The target, a pentapeptide repeat-containing protein from Eubacteriales: MCKFTISGECFFEECSLKGCNFKDINFASTQFNRCNLSKADFRGAYGYNIDINSNILKKAKFSFPEVTSLLSSLDIIID

The starting antibody Fv: VH: QVQLQESGAEVMKPGASVKISCKATGYDITDAYTEWVKQRPGHGLEWIGEIIVEEDVTYYNEKFKGKATFTADTSSNTAYMQLSSLTSEDSAVYYCARSKKGDSYWGQGTTLTVSS VL: DIELTQSPATLSVTPGDSVSLSCRASQSVVFLLHWYQQKSHESPRLLIKYANELHSGIPSRFSGSGSGTDFTLSINSVETEDFGMYFCQQTRKKPYTFGGGTKLEIK

The predicted pose of the binder on its target:
């Protein structure tokens, strides 16, 4: 389920994490790919790397300003 | 035990529409993702997109938006792909595939021929 | 789109030879790279998932290695049933893409 890169960073691949409580968690650059994150609660969490095109985020909860990290999926510049 | 049975070969005229079925046995289509792939000689394998029946979510390769439409019928455990406004470029073998936890199982393929 | 470049395009070998097939990605796919075999008139069959995980029922003479952008499928002592096409696929970013394939044929 959780796989590790060569540098030891956690990588969630094809995980069902519906409705999971991730409030206030420091994900330390943990990546999510092909995960079902529907209704998951990321309020107060940080350090996540979530591509909006690679994960299901229906009704997932996020907090400003860290939610802006999801915009990295658009390859835009935010200053 | 996991099997995907696709509908039979089709010969169609330009401008028509076709609907390819993919009947799953050995698993529930709500428990896995269904992928659709196009294969033409000289063009290799092209991912068309996927349907995630559990979440009622579809993803399309931009190249196939407006061309392909995915649906599913859970009561018959069958996924469908409709191709519209057919041209000769749509002549190909079309596969459905089950994807779950990195494993994939493929249907036998549906050959579509579009000719005038 | 992430482009996958496979080389060589064709590899002619005698049964018993050991071979390596290359797949290179235009940007990192981490380990989200999978290998398929396709014989004439058949659907693709999964061999290796996640760069190096042998799929259930696949002979141990098949192995995969690599990460990031450079990946290798190795066949130790090719058997007659191994001839056919080999494709890599990435599932890091949509649209998912396949390599152009390597044809493994008898010399």

Binder residues carry HC or LC for heavy or light chain, numbered sequentially along each; unprefixed residues are the target's. All structures and binding effects here are model predictions, and experiments might show otherwise.

The site spanned strands and loops. At the start, R34 formed salt bridges with HC E35 and HC E50 and lay against HC Y33 and LC Y96. HC E55 reached the loop residues K18, N36, S38, I56 and K58, while the light chain covered F11, E13, Q31 and N33. Each step was compared with the reference, the best design so far.

## Step 1

HC Y59W/K101H was predicted to be advantageous and became the reference. In CDR-H2, the tryptophan traded a hydrogen bond to the N55 backbone for packing on N53. In CDR-H3, the histidine kept a backbone hydrogen bond to E14 and added packing. Better surface contact may have outweighed the loss of two other bonds to E14.

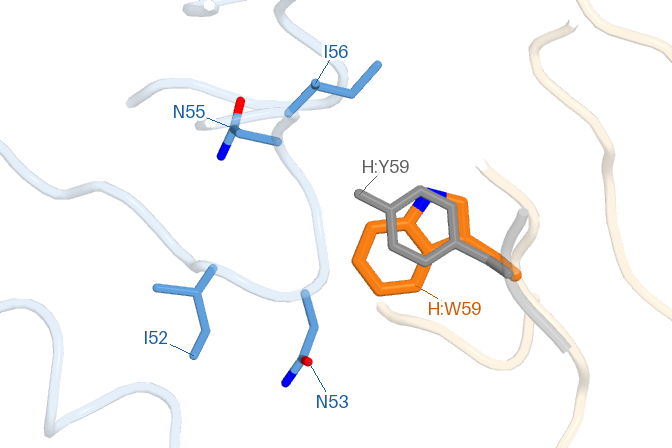
HC Y59W near N53 and N55, with the old side chain gray, the new one orange and target residues blue. Each close-up shows one of several predicted models, with close polar atoms joined by dashes; the discussion ignores those that don't recur across predictions.

## Step 2

LC V30W/N52D gave a predicted loss. The CDR-L1 tryptophan stayed on F11 and exchanged T5 for Q31, while the aspartate only grazed K3. Hydrogen bonds from LC R92 to Q31 and LC Y50 to E13 disappeared, a possible cost attributable to neither edit alone.

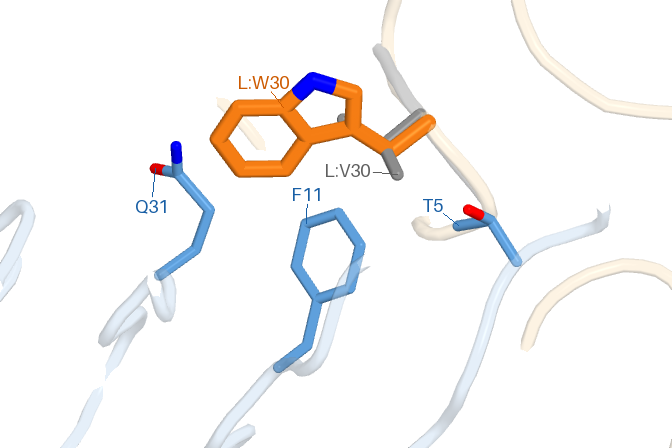
LC V30W with T5, F11 and Q31.

## Step 3

HC S99R with LC Y96S was predicted to be severely damaging. The arginine packed on E14 but brought positive charge close to R34, and the serine abandoned the tyrosine's packing and hydrogen bond there. The HC E35 salt bridge also broke, so R34 was probably less well accommodated.

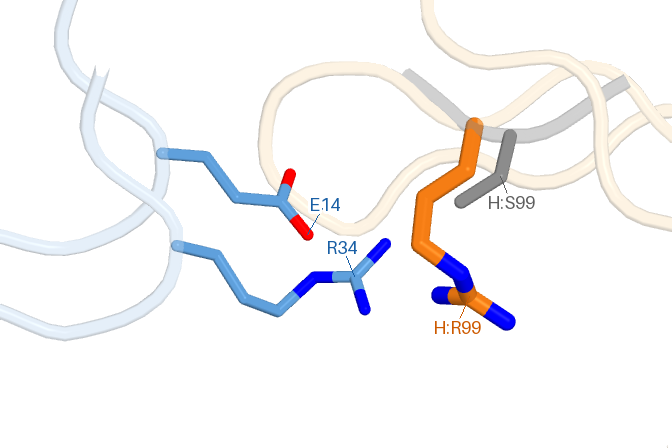
HC S99R with E14 and R34.

## Step 4

HC Y33D/E50L was expected to be a much weaker binder. The aspartate replaced ring packing with a salt bridge to R34, while the leucine gave up the existing one. Apparently, an acid elsewhere around this arginine was no substitute for the original arrangement.

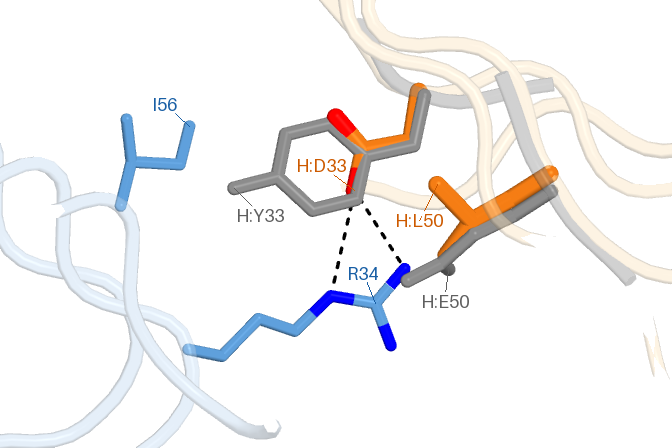
HC Y33D/E50L with R34 and I56.

## Step 5

A predicted loss followed HC K100R with LC V30W/T91N. HC 100 remained marginal to E14, and the tryptophan again lay on F11 and Q31. The CDR-L3 asparagine lacked the threonine's backbone hydrogen bond to N33. Light-chain bonds to E13 and Q31 also went, perhaps adding to the cost.

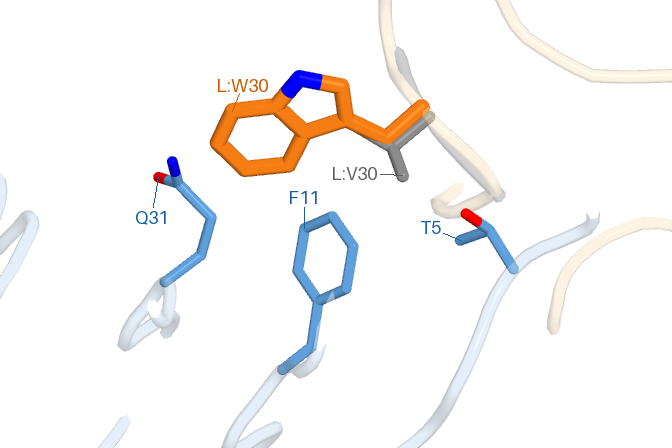
LC V30W beside T5, F11 and Q31.

## Step 6

LC L32I/Y50L/T91D was predicted to be damaging. The aspartate gained a salt bridge with R34 but sat near the acidic E13 and E14, where repulsion may have offset it. The isoleucine lost contact with N33, and the leucine could not reproduce the tyrosine's hydrogen bond to E13.

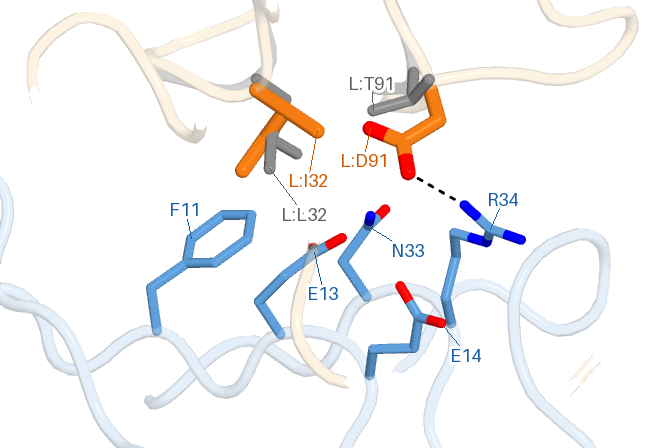
LC L32I/T91D with F11, E13, E14, N33 and R34.

## Step 7

HC E55Y/W59Y/H101N brought a large predicted loss. HC Y55 still touched N36 and I56, but the K18 salt bridge and hydrogen bonds to S38 and K58 were gone. A neutral ring probably suited this polar patch poorly. HC Y59 retained packing on N53, while HC N101 stopped packing on E14.

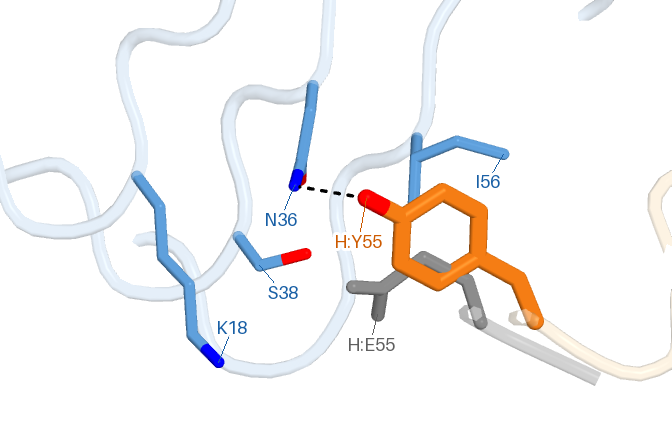
HC E55Y with K18, N36, S38 and I56.

## Step 8

LC Y50F/E53Q/Y96L was expected to be a weaker binder. The edits removed, respectively, a hydrogen bond to E13, a salt bridge with K3 and a hydrogen bond to R34. The phenylalanine reached F4, I6 and F11, but the whole pose shifted, which makes individual effects hard to separate.

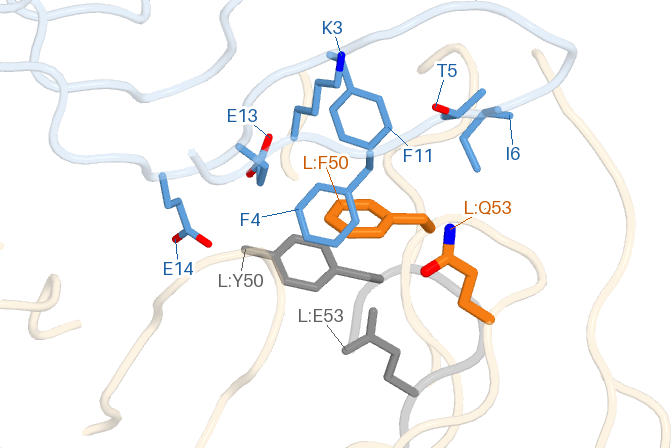
LC Y50F/E53Q with K3, F4, I6, F11 and E13.

## Step 9

HC Y33A with LC R92K was predicted to be tolerated, with essentially no change, and the reference stayed. The alanine hardly reached R34, and the lysine gave up packing on F11 and a hydrogen bond to Q31. These contacts seem to have been dispensable, unless the two edits offset each other.

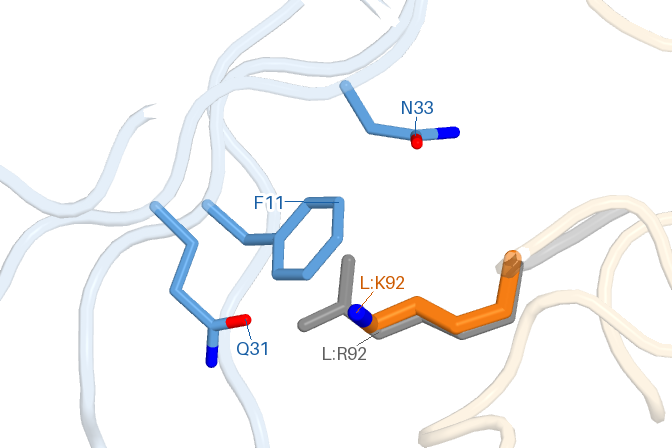
LC R92K with F11, Q31 and N33.

## Step 10

HC D28T/W59Y with LC H55E produced a predicted loss. Neither HC 28 nor LC 55 touched the target steadily, before or after. The tyrosine only brushed N53, where tryptophan had packed, suggesting that the larger ring fitted this loop better.

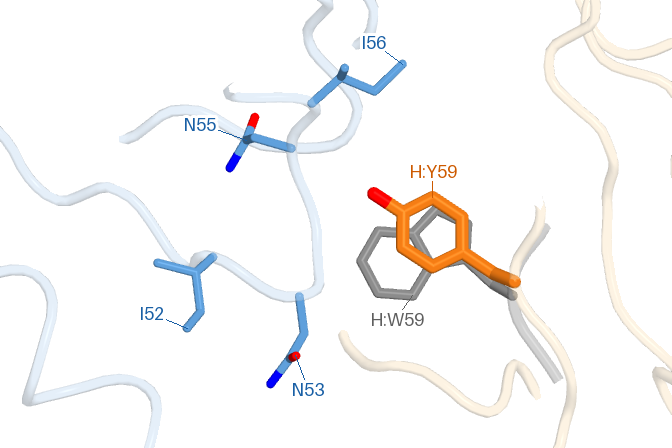
HC W59Y with I52, N53, N55 and I56.

## Step 11

HC Y33F with LC L32Y/R92K was predicted to be damaging. The phenylalanine preserved packing on R34, and the tyrosine added a hydrogen bond to E13. However, the lysine let go of F11 and Q31, and LC T91 lost its backbone bond to N33. Extra bulk at LC 32 may have disturbed its neighbors.

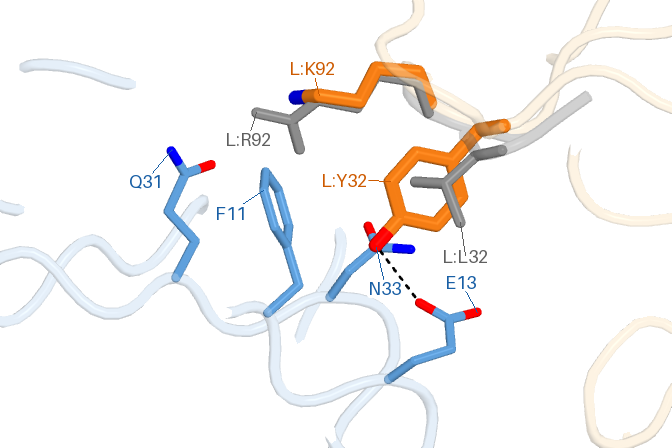
LC L32Y/R92K with F11, E13, Q31 and N33.

## Step 12

HC E55N/W59N/K100Y was expected to be a far weaker binder. The model could not place it reliably, so its contacts are unknown. Removing both the acid that paired with K18 and the ring that covered N53 plausibly undermined the grip of CDR-H2.

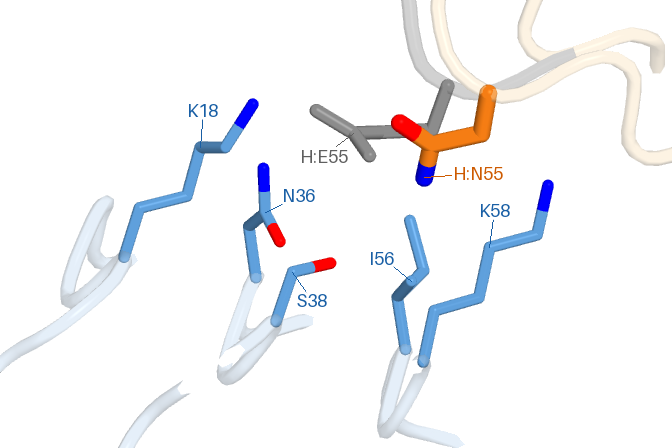
HC E55N laid onto the reference pose, with K18, N36, S38, I56 and K58.

## Step 13

The outcome of HC W59Y/H101K/S104T was a predicted loss. This undid step 1 and added a threonine without steady target contact. Packing on N53 and E14 receded as two hydrogen bonds to E14 returned, supporting the idea that packing mattered more here.

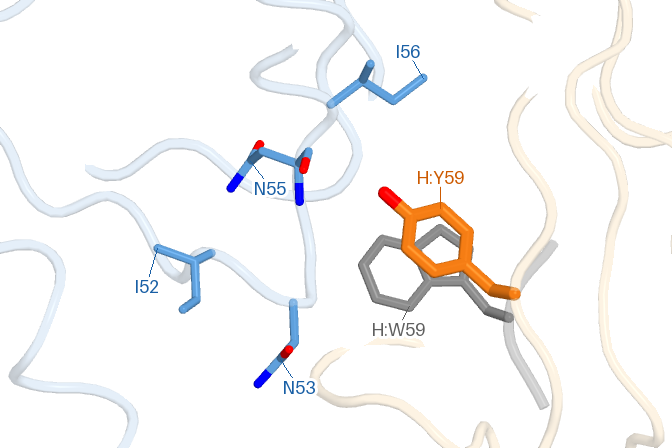
HC W59Y beside I52, N53, N55 and I56.

## Step 14

LC Y50N/R92S was predicted to be strongly damaging. The CDR-L2 asparagine lost the tyrosine's packing on K3 and E13 and its bond to E13, while the serine withdrew from F11 and Q31. Since LC R92 lost those contacts without penalty in step 9, the missing ring is the likelier cause.

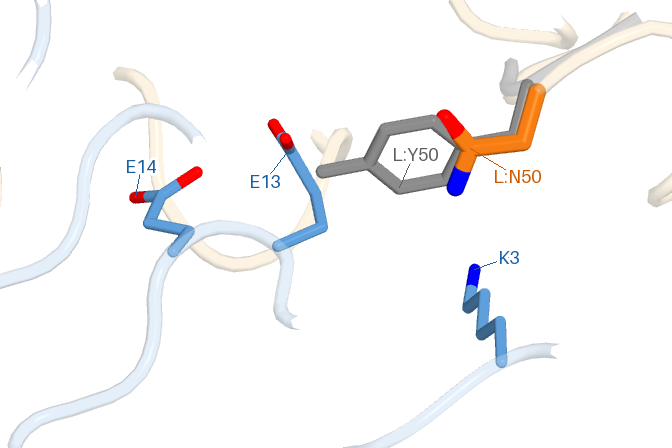
LC Y50N with K3, E13 and E14.

## Step 15

For HC Y33W/E50L with LC F31Y, the predicted loss was large. The tryptophan still packed on R34, and the tyrosine added hydrogen bonds to E13 and Q31, though LC L32 lost packing on F11 and E13. As in step 4, the leucine removed a salt bridge to R34, making it the common suspect.

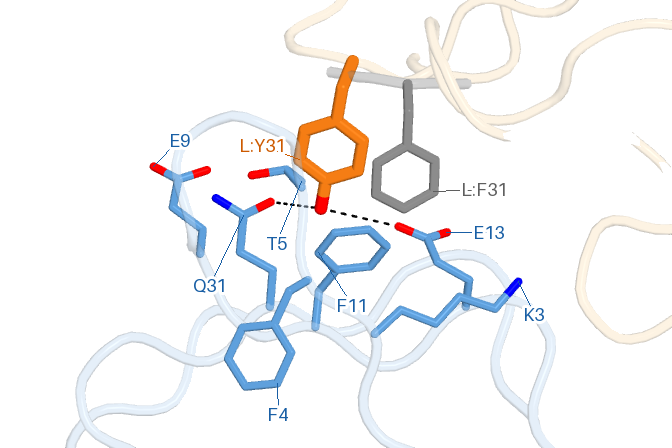
LC F31Y with K3, T5, F11, E13 and Q31.

## Step 16

HC D103S with LC V30W/H55M was expected to be a stronger binder and became the reference. The tryptophan left T5 and now covered N33 as well as F11 and Q31. The other edited positions made no steady target contact before or after, but HC H101 gained C2 and LC F31 gained F4. Because LC V30W had also featured in two predicted losses, the accompanying edits probably mattered, in ways the contacts do not explain.

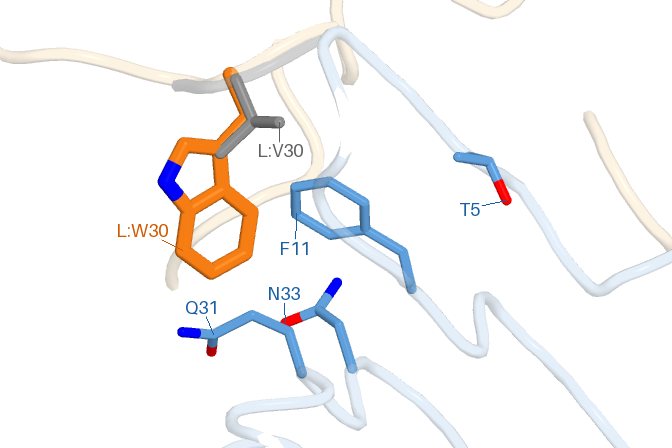
LC V30W with T5, F11, Q31 and N33.

## Step 17

HC E55S with LC Y50V/Y96L led to a large predicted loss. The serine was apparently too short to maintain the glutamate's network, and lacked the charge to pair with K18. The valine lost the tyrosine's packing on F4 and E13, while the leucine continued to pack on R34.

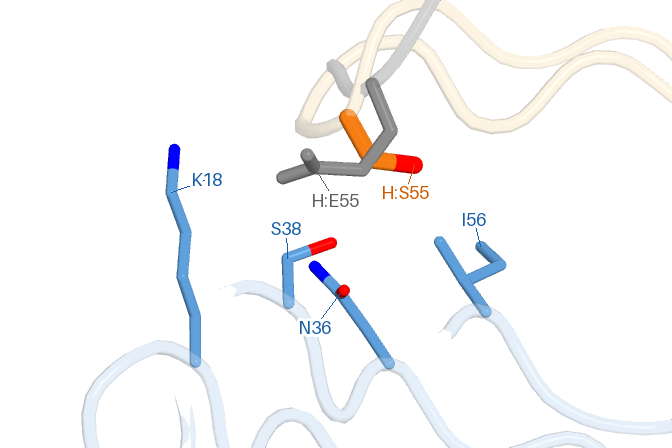
HC E55S with K18, N36, S38 and I56.

## Step 18

HC D28S/Y33T with LC T91N was predicted to be advantageous and became the reference. HC 28 stayed clear of the target, the threonine largely released R34, and the HC E35 salt bridge was lost. Unlike in step 5, the asparagine kept the backbone bond to N33 while packing on and hydrogen bonding to R34. A neutral amide may suit this spot near E13 and E14, given the right neighbors.

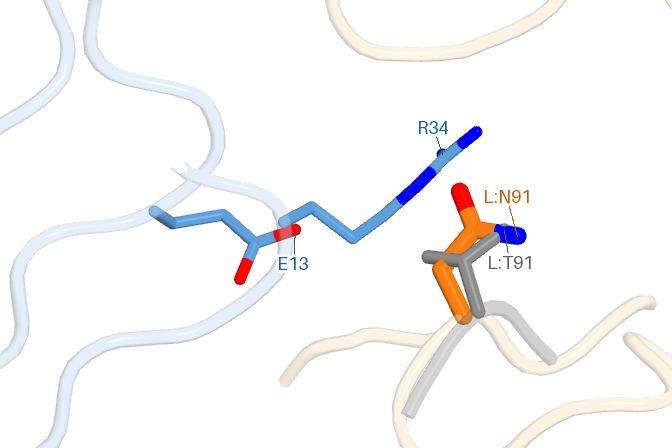
LC T91N with E13 and R34.

## What the target wants

The best design came from step 18 and combined HC D28S/Y33T/Y59W/K101H/D103S with LC V30W/H55M/T91N: VH: QVQLQESGAEVMKPGASVKISCKATGYSITDATTEWVKQRPGHGLEWIGEIIVEEDVTWYNEKFKGKATFTADTSSNTAYMQLSSLTSEDSAVYYCARSKHGSSYWGQGTTLTVSS VL: DIELTQSPATLSVTPGDSVSLSCRASQSVWFLLHWYQQKSHESPRLLIKYANELMSGIPSRFSGSGSGTDFTLSINSVETEDFGMYFCQQNRKKPYTFGGGTKLEIK

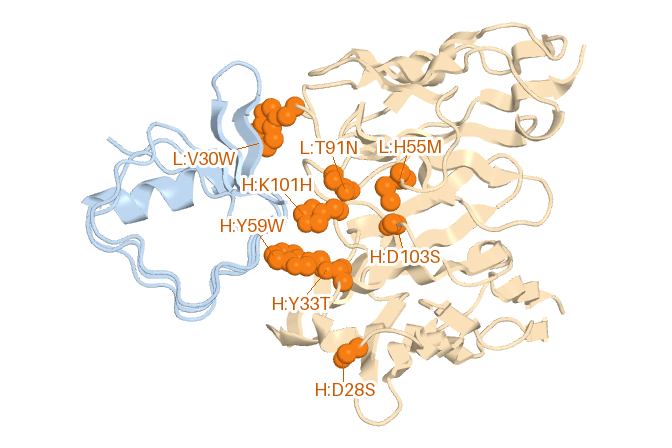
The final complex, target pale blue and binder pale orange, with side chains that differ from the start as orange spheres.

It had a confidently modelled interface and was expected to be a much stronger binder than the start. Every step combined edits, so preferences at single positions remain inferences.

The predictions favor glutamate at HC 50 to pair with R34, and at HC 55 to engage K18, N36, S38 and K58. Around R34 they also favor tyrosine at LC 96 and, in the final context, asparagine at LC 91, while HC 33 can be small. Elsewhere they favor packing by rings: HC W59 on N53, HC H101 on C2 and E14, LC Y50 on F4 and E13, and LC F31 with a suitably supported LC W30 around F11.

They disfavor removing either key glutamate, shrinking LC Y50 or HC W59, and placing like charges beside R34 or E13 and E14. A new hydrogen bond or salt bridge generally brought no predicted gain when it came at the expense of these contacts.